Designing a minibinder against S23 ribosomal protein

A phenylalanine on a helix of the target, S23 ribosomal protein from Bacteria candidate phyla, offers an aromatic surface amid the aliphatic and charged side chains of the binding site. The binder is a 67-residue minibinder. All structures and binding effects described here are computed predictions, not experimental findings.

Target sequence: MAEDFKKLKIWQNAHELMLRVYELTNTFPKEETFNLTSQIRRAATSVSANIAEAQGRYHDAETIHFIYNARGSAEEVRSHLTACIDLDYISKKDFDKLEEEYIGLIKGMNSFIRSIKHKALN

Starting binder: LSGLTEDEAWRLLARYIAEAGGLDFDPDDVTESDLIKLFAFHVDPQDSEAYERFEELLAALWEAKRR

The two are predicted to dock like this:
């Protein structure tokens, strides 16, 4: 089906979060264009891209590889968000909302990883 | 959940995933890996209650398989 990843709730969640990161970083100092702005946008984009790649794989080892990558990128976004609030680039309200939603996304990916790994052991 | 046969646990898990994800699939045409992927990809990761229920039902399947 031509647009299967676009129907995935996990992809939609990651994609929506990425768009909010882009919107949020539009207000950052221009000095950050090739530093924090580009790094957080790359990490946020990588989350949804890796989810789309995982959906296209048949073998569990390939699927879990891409989910690991997506989780790593989501954790990277959280690290950058921490820098963003500590540098006063974003409000506490914006930080708390994005942090909570990235944590939820990571928990979903952790549940998938645990489930696949436990199946392999049993 | 304890005391389910493997078939009962399988059908309960598959029905739950179909309902939670808004999916229509034949439980006899999918593997365990398919079920796990269908849940993870089609259920909102922000829905912590759905994830708790999924993990409970999956654990029940694994328990039934050990018998």
């Amino acid at each position: 089906m031509a647009e299967d990843f676009k129907k995935l709730k996990i992809w939609q969640n990651a994609h929506e979060l990425m768009l909010r990161v882009y919107e949020l970083t539009n207000t950052f100092p221009k000095e950050e264009t090739f530093n924090l702005t580009s790094q957080i946008r790359r990490a946020a984009t990588s989350v949804s891209a890796n989810i789309a790649e995982a959906q296209g794989r048949y073998h569990d080892a390939e699927t879990i590889h891409f989910i690991y990558n997506a989780r790593g990128s989501a954790e990277e976004v959280r690290s950058h968000l921490t820098a963003c609030i500590d540098l006063d680039y974003i409000s506490k309200k914006d930080f708390d909302k994005l942090e909570e939603e990235y944590i939820g996304l990571i928990k979903g990916m952790n549940s998938f990883i645990r489930s696949i790994k436990h199946k392999a052991l049993n | 959940l304890s005391g389910l046969t493997e078939d009962e646990a399988w059908r309960l898990l598959a029905r739950y995933i179909a309902e939670a994800g808004g999916l229509d699939f034949d439980p006899d045409d999918v593997t365990e890996s398919d079920l796990i992927k269908l849940f993870a990809f089609h259920v909102d990761p922000q829905d912590s209650e759905a994830y708790e229920r999924f993990e409970e039902l999956l654990a029940a399947l694994w328990e039934a398989k050990r018998r």

That phenylalanine is target F112, and the binder's second helix lies against it. The following loop reaches target N13 and E101, while the third helix runs past target S111, R114 and S115. Each round makes an edit to the running best, initially the starting binder.

Round 1. Would A to Q at position 40 likely compromise the binder's hold on the target? Prediction: Yes, severely. Binder A40, in the second helix, rests against target F112, and the glutamine variant cannot be placed reliably. The longer, polar side chain probably fits poorly where a methyl group meets an aromatic ring.

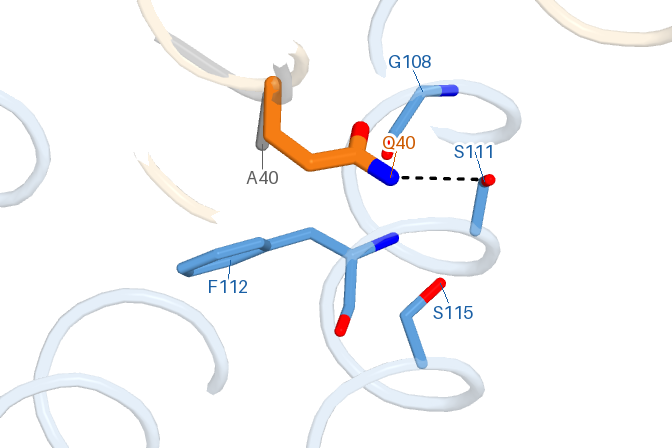
A to Q at binder position 40, with the old side chain gray, the new one orange, and target G108, S111, F112 and S115 blue. These views use one predicted model apiece and draw its polar contacts as dashes; a bond that most other predictions lack is treated as absent in the text.

Round 2. How does L to S at position 58 affect the thermodynamic favourability of binding? Prediction: It goes down. Binder L58, in the third helix, leans on target S115. With serine, the binding arrangement is uncertain, perhaps because such a small side chain cannot cover the same surface.

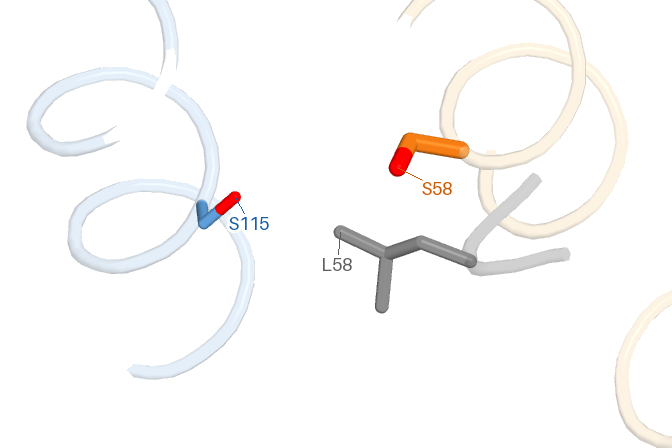
L to S at binder position 58, with target S115.

Round 3. Is H to F at position 42 an upgrade over the running best for binding? Prediction: No, it is a large downgrade. Binder H42, in the second helix, touches target L8. Phenylalanine might seem a natural partner for leucine, yet no dependable complex emerges. The original contact does not explain this result.

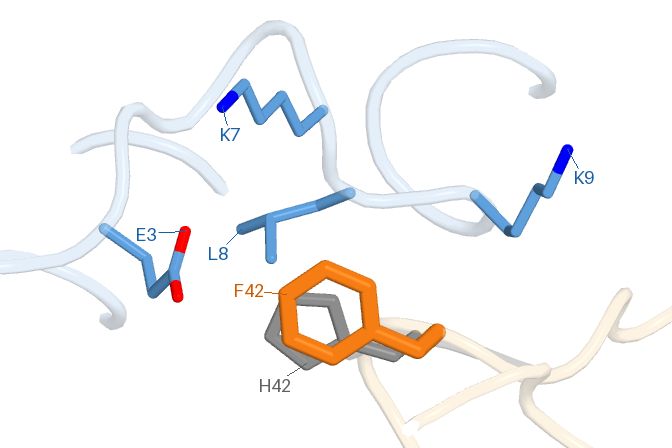
H to F at binder position 42, with target E3, K7, L8 and K9.

Round 4. What is the binding outcome of E to R at position 32? Prediction: A large reduction. Binder E32, in the second helix, lies against target K119, and the arginine variant has no clear placement. Bringing a positive charge beside that lysine plausibly causes repulsion.

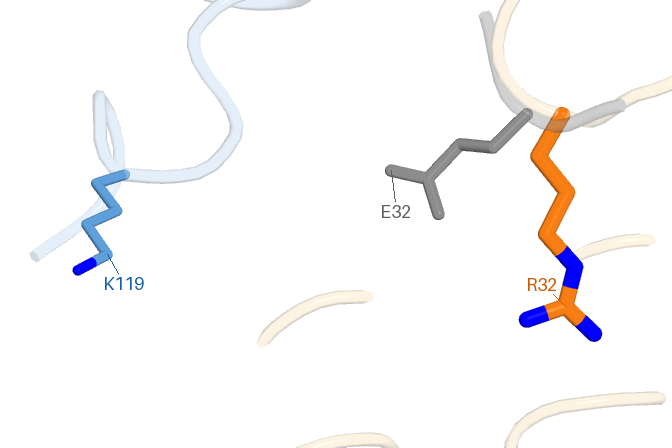
E to R at binder position 32, with target K119.

Round 5. Does P to H at position 45 make a better binder than the running best? Prediction: No, a much poorer one. Binder P45, in the loop, nestles against target I10, N13 and L105. Histidine leaves the complex in doubt. Proline's compact ring may both fit this largely nonpolar patch and hold the loop in shape.

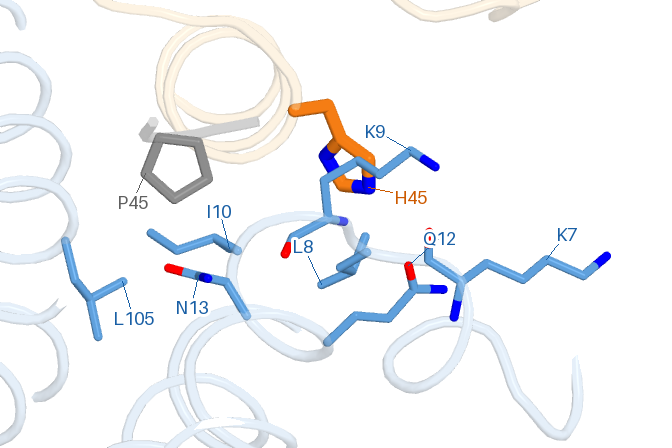
P to H at binder position 45, overlaid on the earlier design's pose, with target residues including I10, N13 and L105.

Round 6. Does E to L at position 32 hurt or help binding? Prediction: It helps. Binder L32 lies against target K119, just as the glutamate does. Lysine has a long hydrocarbon stem, which leucine may suit better, without the like charge that arginine brings. The edit is carried forward in the new running best.

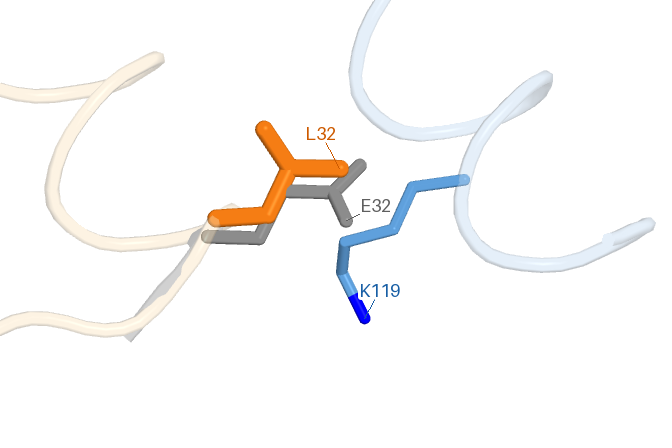
E to L at binder position 32, with target K119.

Round 7. Would Y to F at position 51 likely compromise the binder's hold? Prediction: Unlikely; the hold would probably tighten greatly. In the binder's third helix, either ring sits against target G108 and S111. Elsewhere, binder F41 gains contact with target F112. Glycine leaves room for a ring to lie close, and removing the hydroxyl may spare the cost of burying a polar group. This edit joins L32 in the running best.

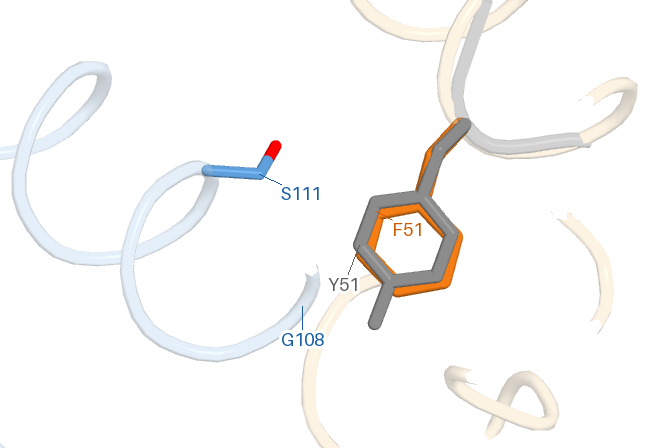
Y to F at binder position 51, with target G108 and S111.

Round 8. How does Q to S at position 46 affect the favourability of binding? Prediction: It falls sharply. From the loop, binder Q46 hydrogen-bonds to target N13 and the backbone of target E101, and also touches target G104. Serine keeps no lasting contact, probably because it is too short. Contacts gained elsewhere, including binder D34 with target M1, do not appear to compensate.

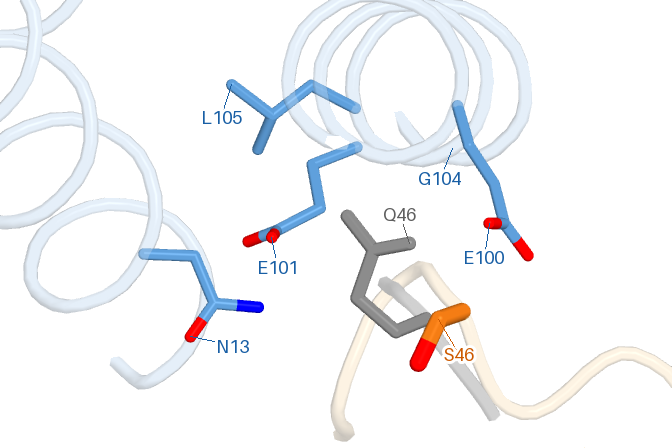
Q to S at binder position 46, with target N13, E100, E101, G104 and L105.

Round 9. Is E to I at position 55 an upgrade for binding? Prediction: No, it is a major downgrade. Binder E55, in the third helix, forms a hydrogen bond with target S111 and a salt bridge with target R114. Isoleucine's side chain can form neither, which may be why the variant finds no convincing fit.

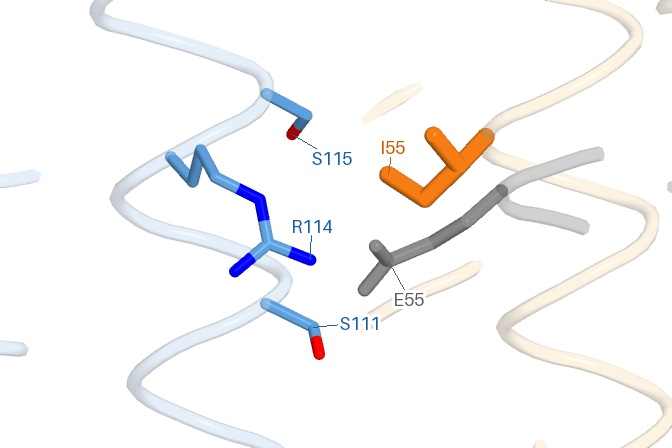
E to I at binder position 55, with target S111, R114 and S115.

Round 10. What is the binding outcome of E to A at position 55? Prediction: A steep reduction. Alanine also removes the group that engages target S111 and R114, and the binder's placement is again unclear. Since a small replacement fares like a bulky one, lost polar bonding is a likelier cause than crowding.

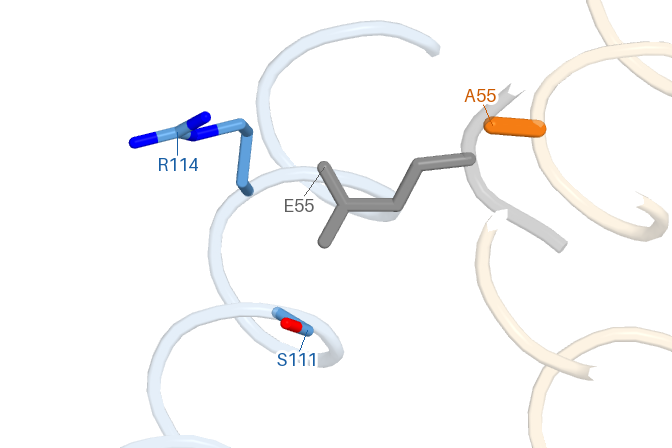
E to A at binder position 55, with target S111 and R114.

Round 11. Does F to M at position 54 make a better binder than the running best? Prediction: No, a far poorer one. Binder F54, in the third helix, only grazes target S111 and S115, and methionine makes no persistent contact. However, binder L58 loses touch with target S115, and binder K37 loses its hydrogen bonds to the backbone of target A54 and Q55. The ring may brace the binder so that other residues line up.

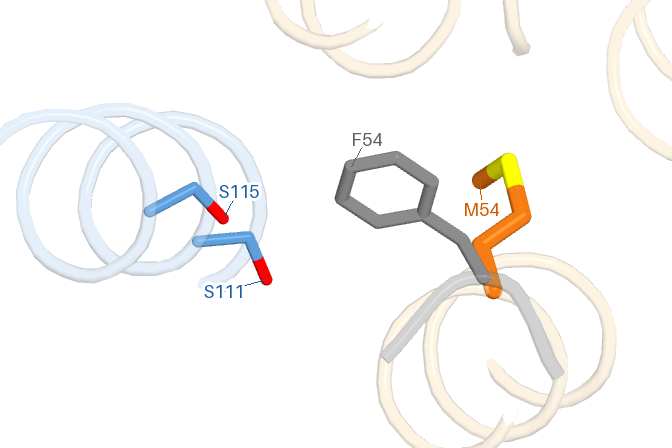
F to M at binder position 54, with target S111 and S115.

Round 12. Does K to R at position 37 hurt or help binding? Prediction: Neither, to any meaningful degree. In the running best, K37 reaches from the binder's second helix to hydrogen-bond with the backbone of target A54, Q55 and R57. Arginine trades the bond to target A54 for one to target T63, and both side chains touch target F112. The exchange appears roughly even, and K37 stays.

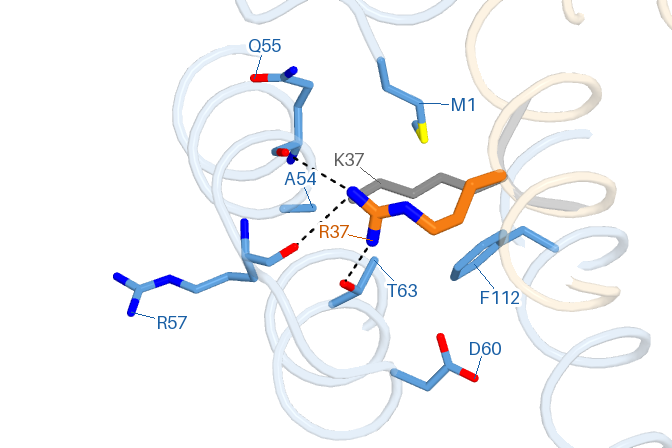
K to R at binder position 37, with target residues including A54, Q55, R57, T63 and F112.

Round 13. Would F to N at position 41 likely compromise the binder's hold? Prediction: Yes, badly. Binder F41, in the second helix, sits among target L8, I10, A54, Q55, I67 and F112, while its backbone hydrogen-bonds to that of target K9 and I10. The asparagine variant yields no trustworthy arrangement. A small amide presumably cannot fill this mostly hydrophobic pocket.

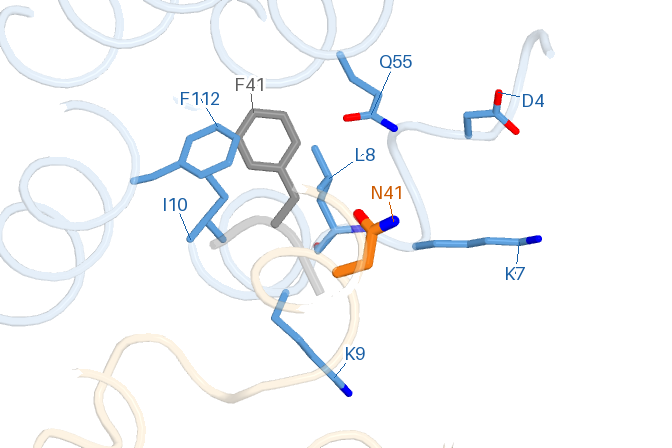
F to N at binder position 41, with target residues including L8, K9, I10, Q55 and F112.

Round 14. How does Q to R at position 46 affect the favourability of binding? Prediction: It drops greatly. Binder R46 keeps a hydrogen bond to target N13 and adds a salt bridge to target E101. It gives up glutamine's bond to the target backbone and its close fit against target N13, E101 and G104. Taken with serine, this suggests that length and fit matter more here than charge pairing.

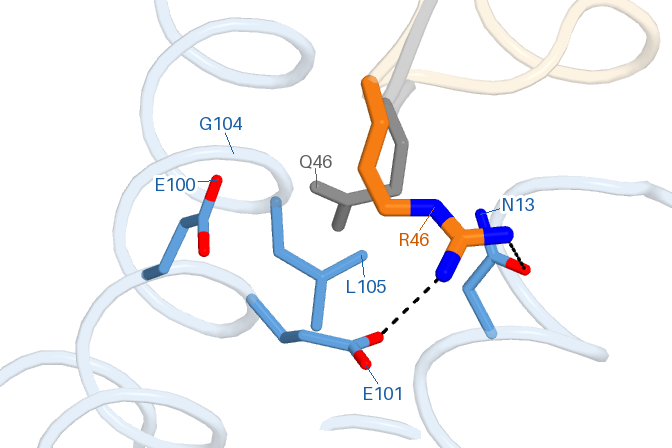
Q to R at binder position 46, with target N13, E100, E101, G104 and L105.

Round 15. Is E to H at position 55 an upgrade for binding? Prediction: No, it is a downgrade. Binder H55 touches and hydrogen-bonds to target S111, but the salt bridge to target R114 is gone. Keeping part of glutamate's role may explain why the loss is milder than with isoleucine or alanine.

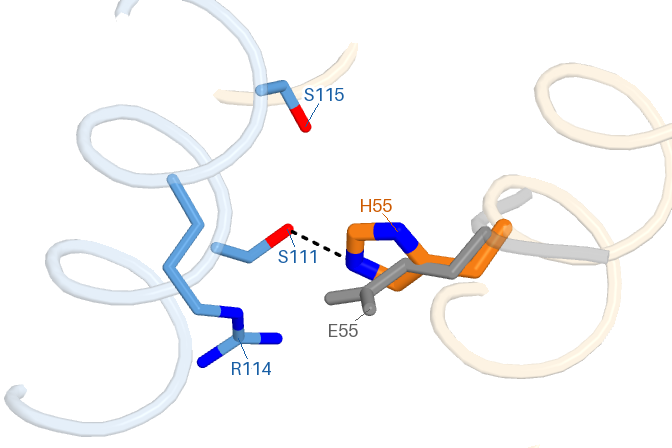
E to H at binder position 55, with target S111, R114 and S115.

Round 16. What is the binding outcome of D to Q at position 44? Prediction: A large reduction. Binder D44, in the loop, only brushes target K9 and N13, yet the glutamine variant cannot be positioned with confidence. These light contacts do not explain the loss, though aspartate may help shape the loop.

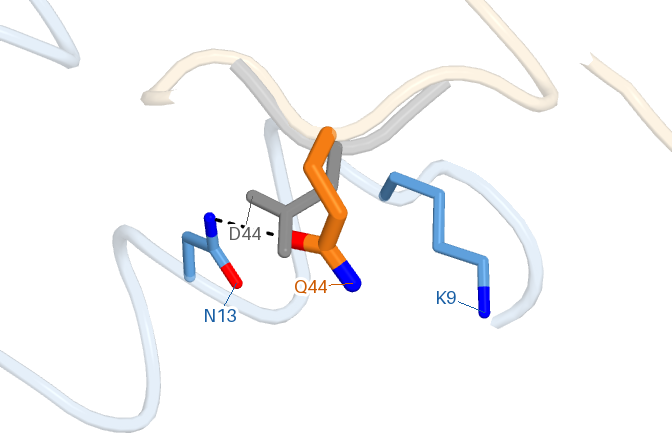
D to Q at binder position 44, with target K9 and N13.

The overall best design carries E to L at position 32 and Y to F at position 51. It is predicted to bind far better than the starting binder, and its interface is modelled with confidence.

Final binder: LSGLTEDEAWRLLARYIAEAGGLDFDPDDVTLSDLIKLFAFHVDPQDSEAFERFEELLAALWEAKRR

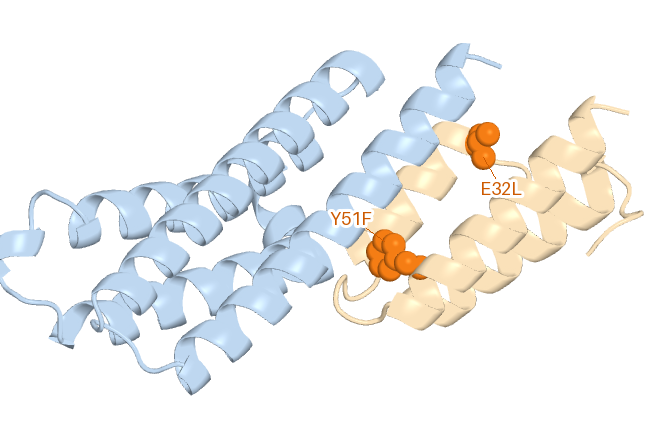
The final complex, with the target pale blue, the binder pale orange, and the edited side chains L32 and F51 as orange spheres.

The predictions favour a binder that meets target F112 and its surroundings with nonpolar side chains: I36, a small A40 and an aromatic F41. They prefer leucine at binder position 32 beside target K119, and phenylalanine over tyrosine at position 51 against target G108. The favoured polar anchors are glutamine at position 46, glutamate at 55, and either lysine or arginine at 37.

They also favour keeping binder H42, P45 and L58, along with D44 and F54, although those last two scarcely meet the target. The changes to avoid, by these predictions, are a positive charge at binder position 32, a long polar side chain at 40, a small polar one at 41 or 58, a different reach at 46, and loss of the acid at 55.